# Minibinder design against a Staphylococcus DUF1381 domain-containing protein

The target is a DUF1381 domain-containing protein from Staphylococcus.

Target sequence: MLERKEQSFYLVEVDKETGKEYPMQKVYNGSAFSRTTSTFNAYKFDTSEKAKSACQLQNNMNEMFGETSIVYYAEENITRTLFNETGENIDNDTTESTSTQ

Starting binder sequence: SAALERELFERAKVLAKRYITFMFSLDGIDVEQAQQQQQQGKSSSASEVVALYERRLERKIAYMFSRIRRFLQ

Predicted structure:
């Protein structure tokens, strides 16, 4: 089923020297987070609490090993609207219409 | 300041353990359970991967602290 609204969370690592932003992926079981170039490839957390925890742990590890990057967590909200071939929005149903007087 | 270095080393090991536990939990792997199974002779692919990753992090920590000790001298 196509979800009309989706919320996901992922990590973004920012290189302090270049300012470039990299979504972070997790390639295989047990792997650390690593940079990717697409948010599509980013490891998705289902709660902000998990993303926040991952963000804190990754920054603690980066600091310990002298890395110059800073990690943030992102909230992504997607809204999808379907239209028929005549441009009518099929996501709206008539139940939101009121019987007018 | 050998005591301070020892304290920092132990804190690094605690952080690494938390990181490993969290990373494997994202894949549905309970690190403590995998380690208990290995100690009971019930080795699995998951317990082997956990042990490998733990060893890699321990080596990185040891290397890092050997370099820090040199800079402090």
């Amino acid at each position: 089923m196509l979800e009309r609204k989706e919320q996901s969370f992922y990590l973004v690592e920012v290189d302090k020297e270049t300012g470039k932003e990299y979504p972070m992926q997790k390639v295989y079981n047990g792997s650390a987070f690593s940079r990717t170039t697409s948010t599509f490839n980013a490891y998705k957390f289902d709660t902000s609490e998990k993303a926040k925890s991952a963000c804190q742990l990754q920054n603690n590890m980066n600091e310990m090993f002298g890395e110059t990057s800073i990690v943030y967590y992102a909230e992504e909200n997607i809204t999808r609207t379907l239209f028929n071939e005549t441009g009518e929005n099929i996501d709206n149903d008539t139940t939101e219409s009121t019987s007018t007087q | 300041s050998a005591a301070l270095e020892r304290e920092l080393f132990e804190r690094a090991k605690v952080l690494a353990k938390r990181y490993i536990t969290f990373m494997f939990s994202l894949d549905g792997i309970d690190v403590e359970q995998a380690q208990q199974q290995q100690q009971q002779g019930k080795s699995s692919s998951a317990s082997e991967v956990v042990a490998l990753y733990e060893r890699r992090l321990e080596r990185k920590i040891a290397y890092m602290f050997s370099r820090i000790r040199r800079f402090l001298q």

All structures here, and all verdicts on whether an edit helps, harms or preserves binding, are computed rather than measured.

## Helix 1 and the outer stretches of helix 3

E10R reverses the charge of Glu10, a residue on binder helix 1 with no stable target contact. Against the starting design, the advantage in predicted binding goes to the mutant, which becomes the baseline. Arg10 makes no stable contact either. Elsewhere, binder Met23 picks up target Ser31, and the backbone of binder Leu26 loses a hydrogen bond to target Tyr43. These changes do not clearly explain the gain.

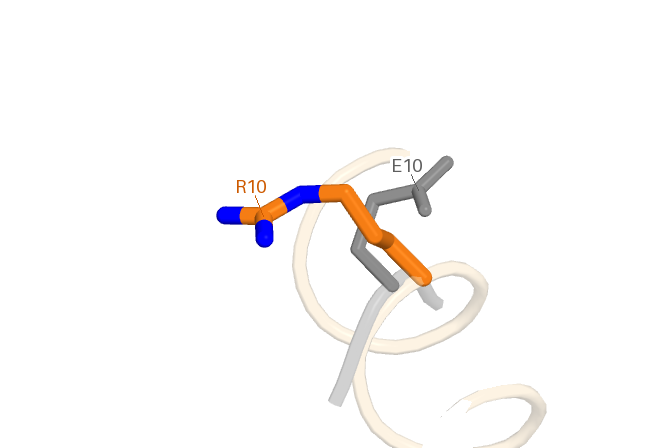
E10R, with the old side chain in gray and the new in orange; target residues, blue in other close-ups, are too distant to draw. The close-ups each come from a single predicted structure, whose polar contacts are dashed; the text follows the consensus of the predictions, so the two can differ.

M23Q puts a polar amide in place of binder Met23, which nestles against target Lys26, Ser31, Ala32 and Phe33. The mutant shows far poorer predicted binding, so methionine stays. No reliable bound arrangement emerges. Glutamine is similar in length, which suggests that the site depends on methionine's nonpolar character.

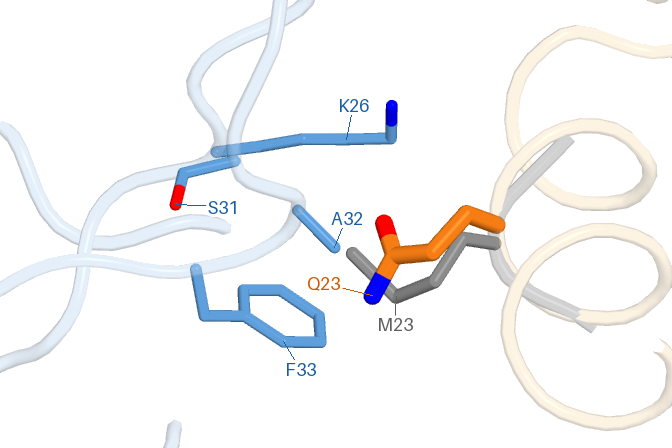
M23Q with target Lys26, Ser31, Ala32 and Phe33.

F71R replaces Phe71, which lies late in binder helix 3 and has no lasting contact with the target. When you put this edit into the binder, predicted affinity holds, and the baseline is unchanged. Arg71 also finds no partner in this model, which probably accounts for the tie.

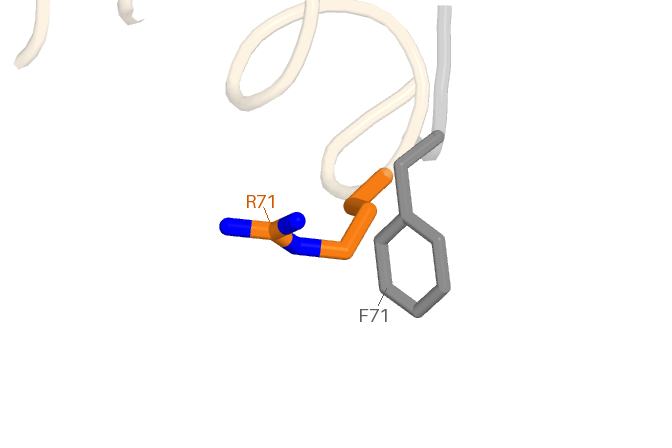
F71R, with no target residue near enough to draw.

V49H changes Val49, toward the other end of helix 3, where it grazes target Asn29. In this mutant, the modelled interaction with the target is preserved, and the edit is not kept. His49 brushes Asn29 just as lightly, so neither side chain seems to contribute much.

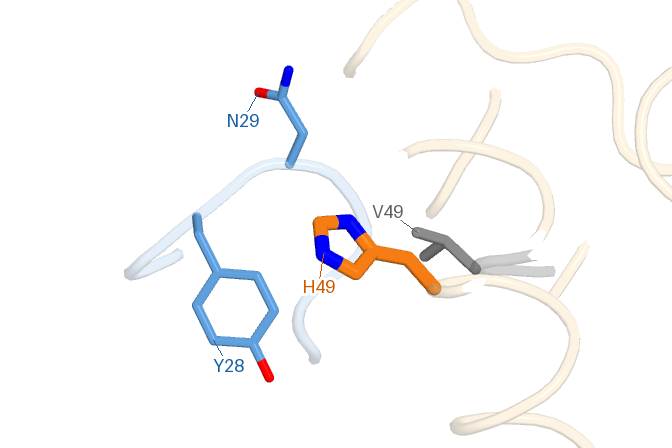
V49H beside target Tyr28 and Asn29.

L26V shortens Leu26 on binder helix 1, which rests against target Lys26, Tyr43 and Phe45. With L26V introduced, predicted affinity falls sharply, and leucine is retained. The complex is too uncertain to show new contacts. Valine probably cannot reach the two aromatic rings as well, and its branching next to the backbone is less suited to a helix.

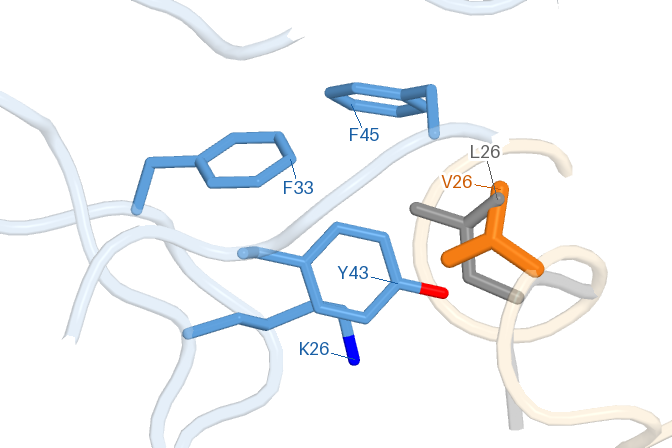
L26V with target Lys26, Phe33, Tyr43 and Phe45.

A12T and F22V come together on helix 1. Binder Ala12 skims target Met64, while binder Phe22 lies across Ser53, Ala54 and Leu57 of a target helix. In predicted binding, the baseline has a large advantage, and both edits are dropped. The mutant cannot be placed on the target with confidence. Losing the broad aromatic ring is a plausible cause, but both edits add β-branched residues to a helix, and their effects cannot be separated.

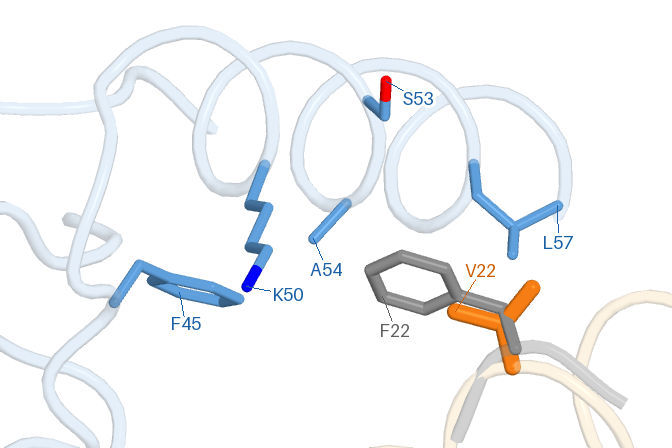
F22V with target Phe45, Lys50, Ser53, Ala54 and Leu57.

## Helix 3 and the target loop around Ser31

Y53F removes the hydroxyl from binder Tyr53, which touches target Gly30 and Ser31. The mutant shows essentially unchanged predicted binding and is not adopted. Phe53 meets target Tyr28, Asn29, Gly30 and Ala32, while binder Met23 and Phe24 lose touch with target Ser31. The contacts appear to be redistributed without net benefit.

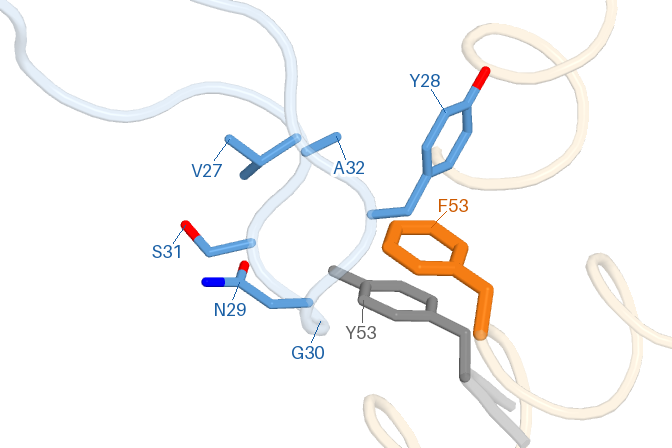
Y53F beside the target stretch from Val27 to Ala32.

R56F puts an aromatic ring in place of binder Arg56, which has no persistent target contact. When you make this edit, predicted affinity rises, and R56F joins E10R in the baseline. Phe56 settles against target Ser31. Binder Tyr19 gains a hydrogen bond to the backbone of target Phe33, and binder Met64 and Arg67 reach target Met61 and Phe65, respectively, although some other packing is lost. The ring may give helix 3 a foothold on the loop that seats the whole binder better.

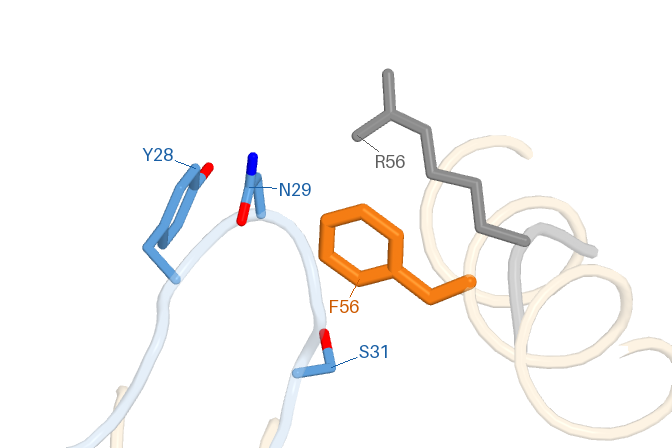
R56F near target Tyr28, Asn29 and Ser31, with the old binder laid onto the new pose.

## Around the C-terminal part of helix 1

I20L and L26F alter binder Ile20, which contacts target Ser31, and binder Leu26, which leans on target Tyr43 and Phe45. In this mutant, the predicted interaction is greatly weakened, and neither edit is kept. There is no dependable model of the complex. Taken with L26V, the result hints that position 26 needs leucine's size and shape, though I20L could also be responsible.

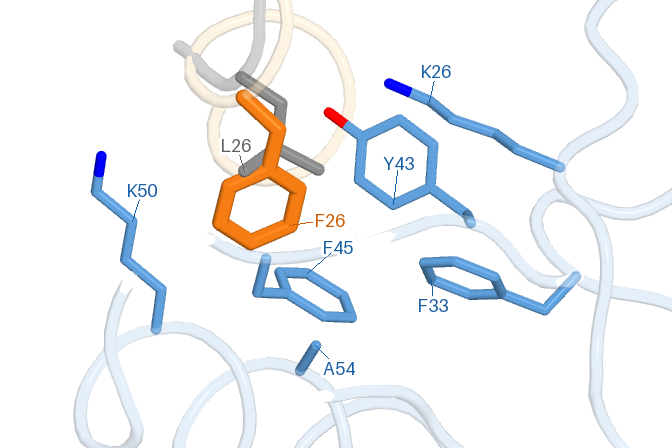
L26F with target Lys26, Phe33, Tyr43, Phe45, Lys50 and Ala54.

F22L and D27L place leucines at binder Phe22, which covers target Phe45, Ser53, Ala54 and Leu57, and binder Asp27, which forms a salt bridge with target Lys26. With both introduced, computed affinity drops steeply, and the baseline stands. The mutant finds no convincing position on the target. Leucine can neither match the ring's surface nor pair with lysine's charge, and either loss could matter.

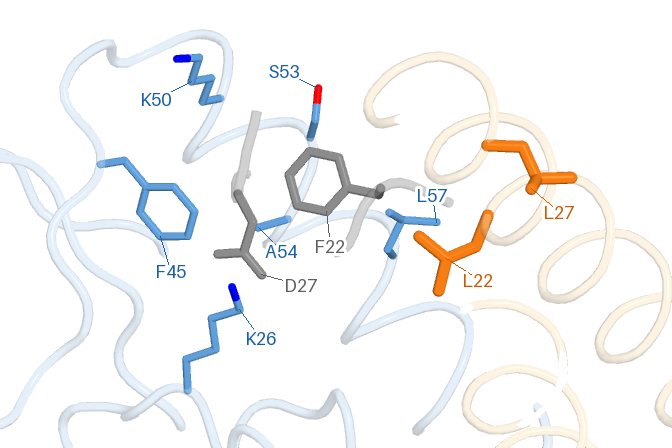
F22L and D27L laid onto the earlier design's pose, with target Lys26, Phe45, Lys50, Ser53, Ala54 and Leu57.

## Near target Met64 and Phe65

D27L is paired here with M64L. Binder Asp27 bridges to target Lys26, and the binder's own Met64, on helix 3, presses against target Met61 and Phe65. Predicted binding favors the baseline by a wide margin, so both edits are discarded. Again the bound arrangement is unresolved. Both mutants carrying D27L fare badly, which points toward the salt bridge, but neither isolates it.

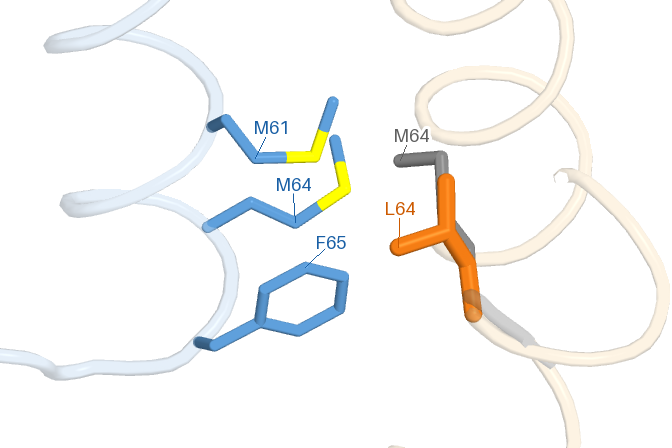
M64L laid onto the earlier design's pose, with target Met61, Met64 and Phe65.

R11Q and F71R change binder Arg11, which lightly touches target Met64, and binder Phe71, which has no stable contact. The mutant shows far better predicted binding, and both edits enter the baseline. Gln11 still only grazes target Met64, but Arg71 now hydrogen-bonds to the backbone of target Glu63 and Met64 and lies against Phe65 and Gly66. Binder Ala12 and Ile68 also close onto target Met64.

Arginine may be capping the end of the target helix, where exposed carbonyls suit a positively charged donor. Yet F71R alone ties on the earlier baseline, so any benefit may depend on R11Q or R56F, and neither new edit can take sole credit.

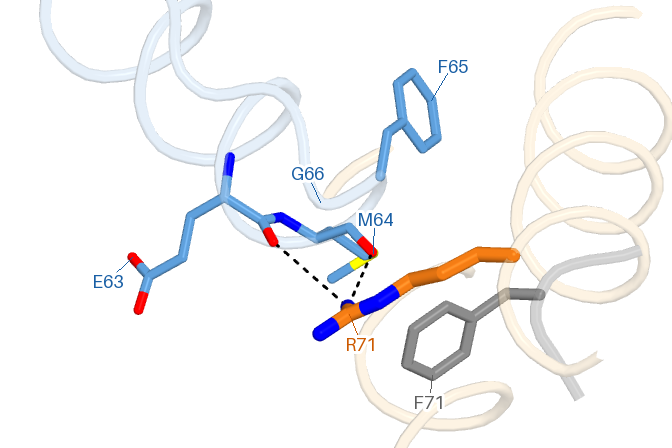
F71R with target Glu63, Met64, Phe65 and Gly66.

## Along helices 1 and 3

R18E reverses the charge of Arg18 on binder helix 1, which lies against target Leu57. When you put R18E into the binder, expected affinity falls a long way, so arginine remains. Glu18 still touches Leu57, while binder Tyr19 gains packing with target Gln58 and binder Arg71 loses target Gly66. Such modest changes hardly explain the drop; the negative charge or shorter side chain may be the cause.

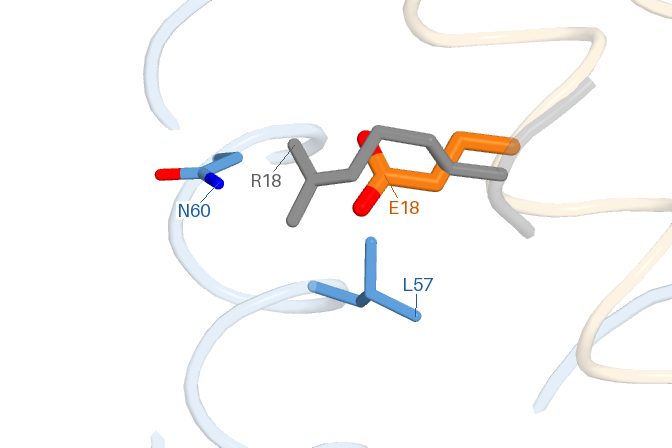
R18E beside target Leu57 and Asn60.

E7R makes the opposite charge swap at binder Glu7, which has no lasting target contact. In this mutant, the computed interaction is much weakened, and the edit is left out. Arg7 gains no partner, but the binder shifts on the target. Despite some new contacts elsewhere, binder Tyr19 loses target Ala32 and its hydrogen bond to Phe33, and binder Phe22 loses target Phe45. Why the shift occurs is unclear, but adding positive charge is evidently no general recipe.

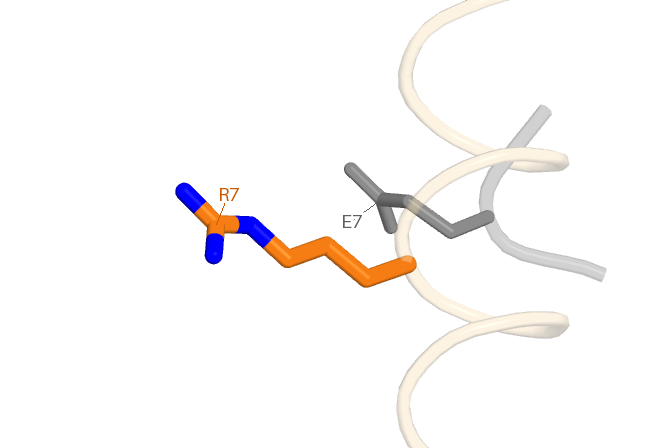
E7R, with no target residue within drawing range.

M23H and R71M replace binder Met23, which contacts target Lys26, Ser31, Ala32 and Phe33, and binder Arg71, which engages target Glu63 through Gly66. With these edits introduced, predicted affinity falls heavily, and neither is carried forward. His23 keeps only Lys26 and Ala32, and Met71 makes no stable contact. Binder Phe56 also leaves target Ser31, and binder Tyr63 and Arg67 leave target Phe65. A rigid, polar histidine may fit poorly, and methionine cannot supply arginine's hydrogen bonds, but each edit's share is unknown.

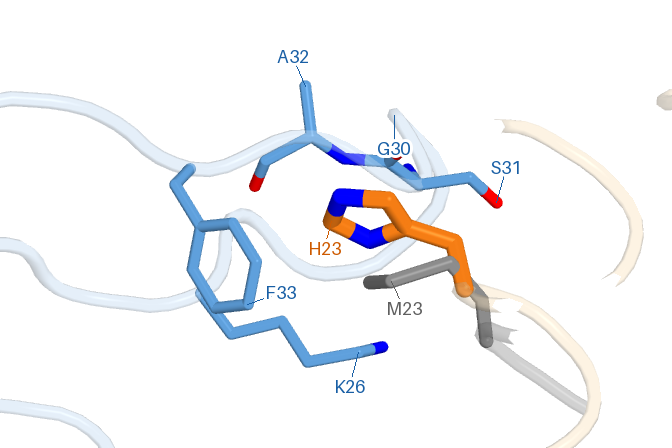
M23H with target Lys26, Gly30, Ser31, Ala32 and Phe33.

Y53F returns on the current baseline, where binder Tyr53 no longer has a stable target contact. Mutant versus baseline is a tie in predicted binding, and tyrosine stays. Phe53 makes no stable contact either, and gains elsewhere, including a hydrogen bond from binder Lys60 to the backbone of target Ser31, bring no clear benefit. The hydroxyl seems dispensable in both settings.

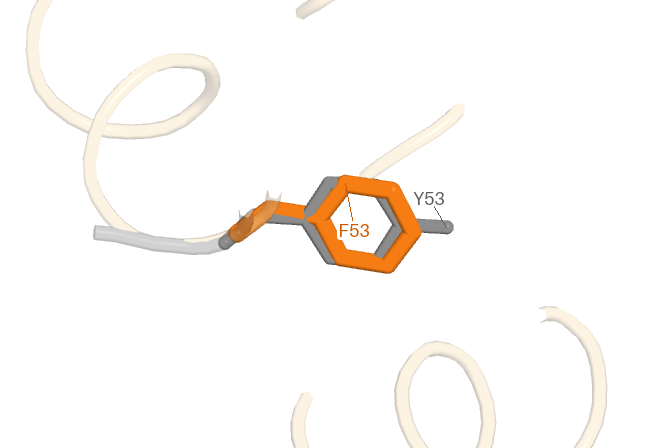
Y53F, with no target residue close enough to show.

## The whole interface

The best design carries E10R, R11Q, R56F and F71R, and is predicted to bind far better than the starting design, with a confidently modelled interface.

Final binder sequence: SAALERELFRQAKVLAKRYITFMFSLDGIDVEQAQQQQQQGKSSSASEVVALYERFLERKIAYMFSRIRRRLQ

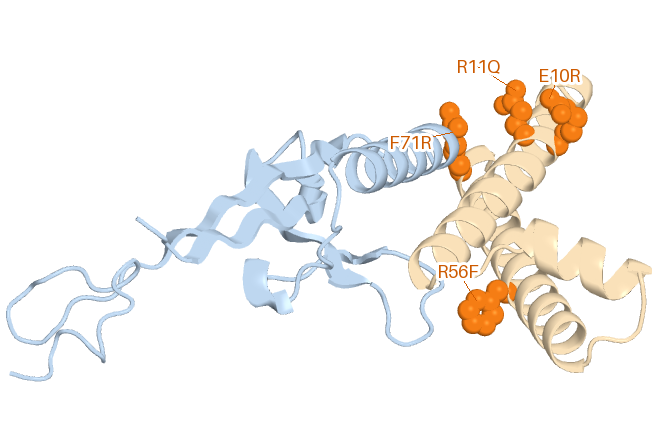
The final complex, with the target in pale blue, the binder in pale orange and side chains that differ from the start as orange spheres.

The predictions favor a largely nonpolar face on binder helix 1: an aromatic Phe22 over target Ala54 and Leu57, a flexible Met23 against target Ala32 and Phe33, and a medium-sized Leu26 on target Tyr43 and Phe45. Binder Ala12, Leu15 and Tyr19 extend this face along the target helix, with Tyr19 hydrogen-bonding to target Gln58 and the Phe33 backbone. Among charged residues, they favor Arg18 over glutamate beside target Leu57, and an acidic Asp27 opposite target Lys26. Positions 22 and 27 are tested only in paired edits, and positions 15 and 19 are judged on contacts alone.

On helix 3, the predictions favor an aromatic Phe56 at the target's Asn29–Ser31 loop. Long or nonpolar side chains at binder positions 60, 63, 64, 67 and 68 cover target Met61, Met64 and Phe65, and Arg71, in this background, donates hydrogen bonds to the end of that target helix. Binder positions 49 and 53 tolerate the edits tried.

The predictions argue against making binder position 23 polar, resizing position 26, shrinking position 22, making position 18 acidic or removing the charge at position 27. Charge changes away from the interface need individual checks, since arginine is favored at position 10 and strongly disfavored at position 7.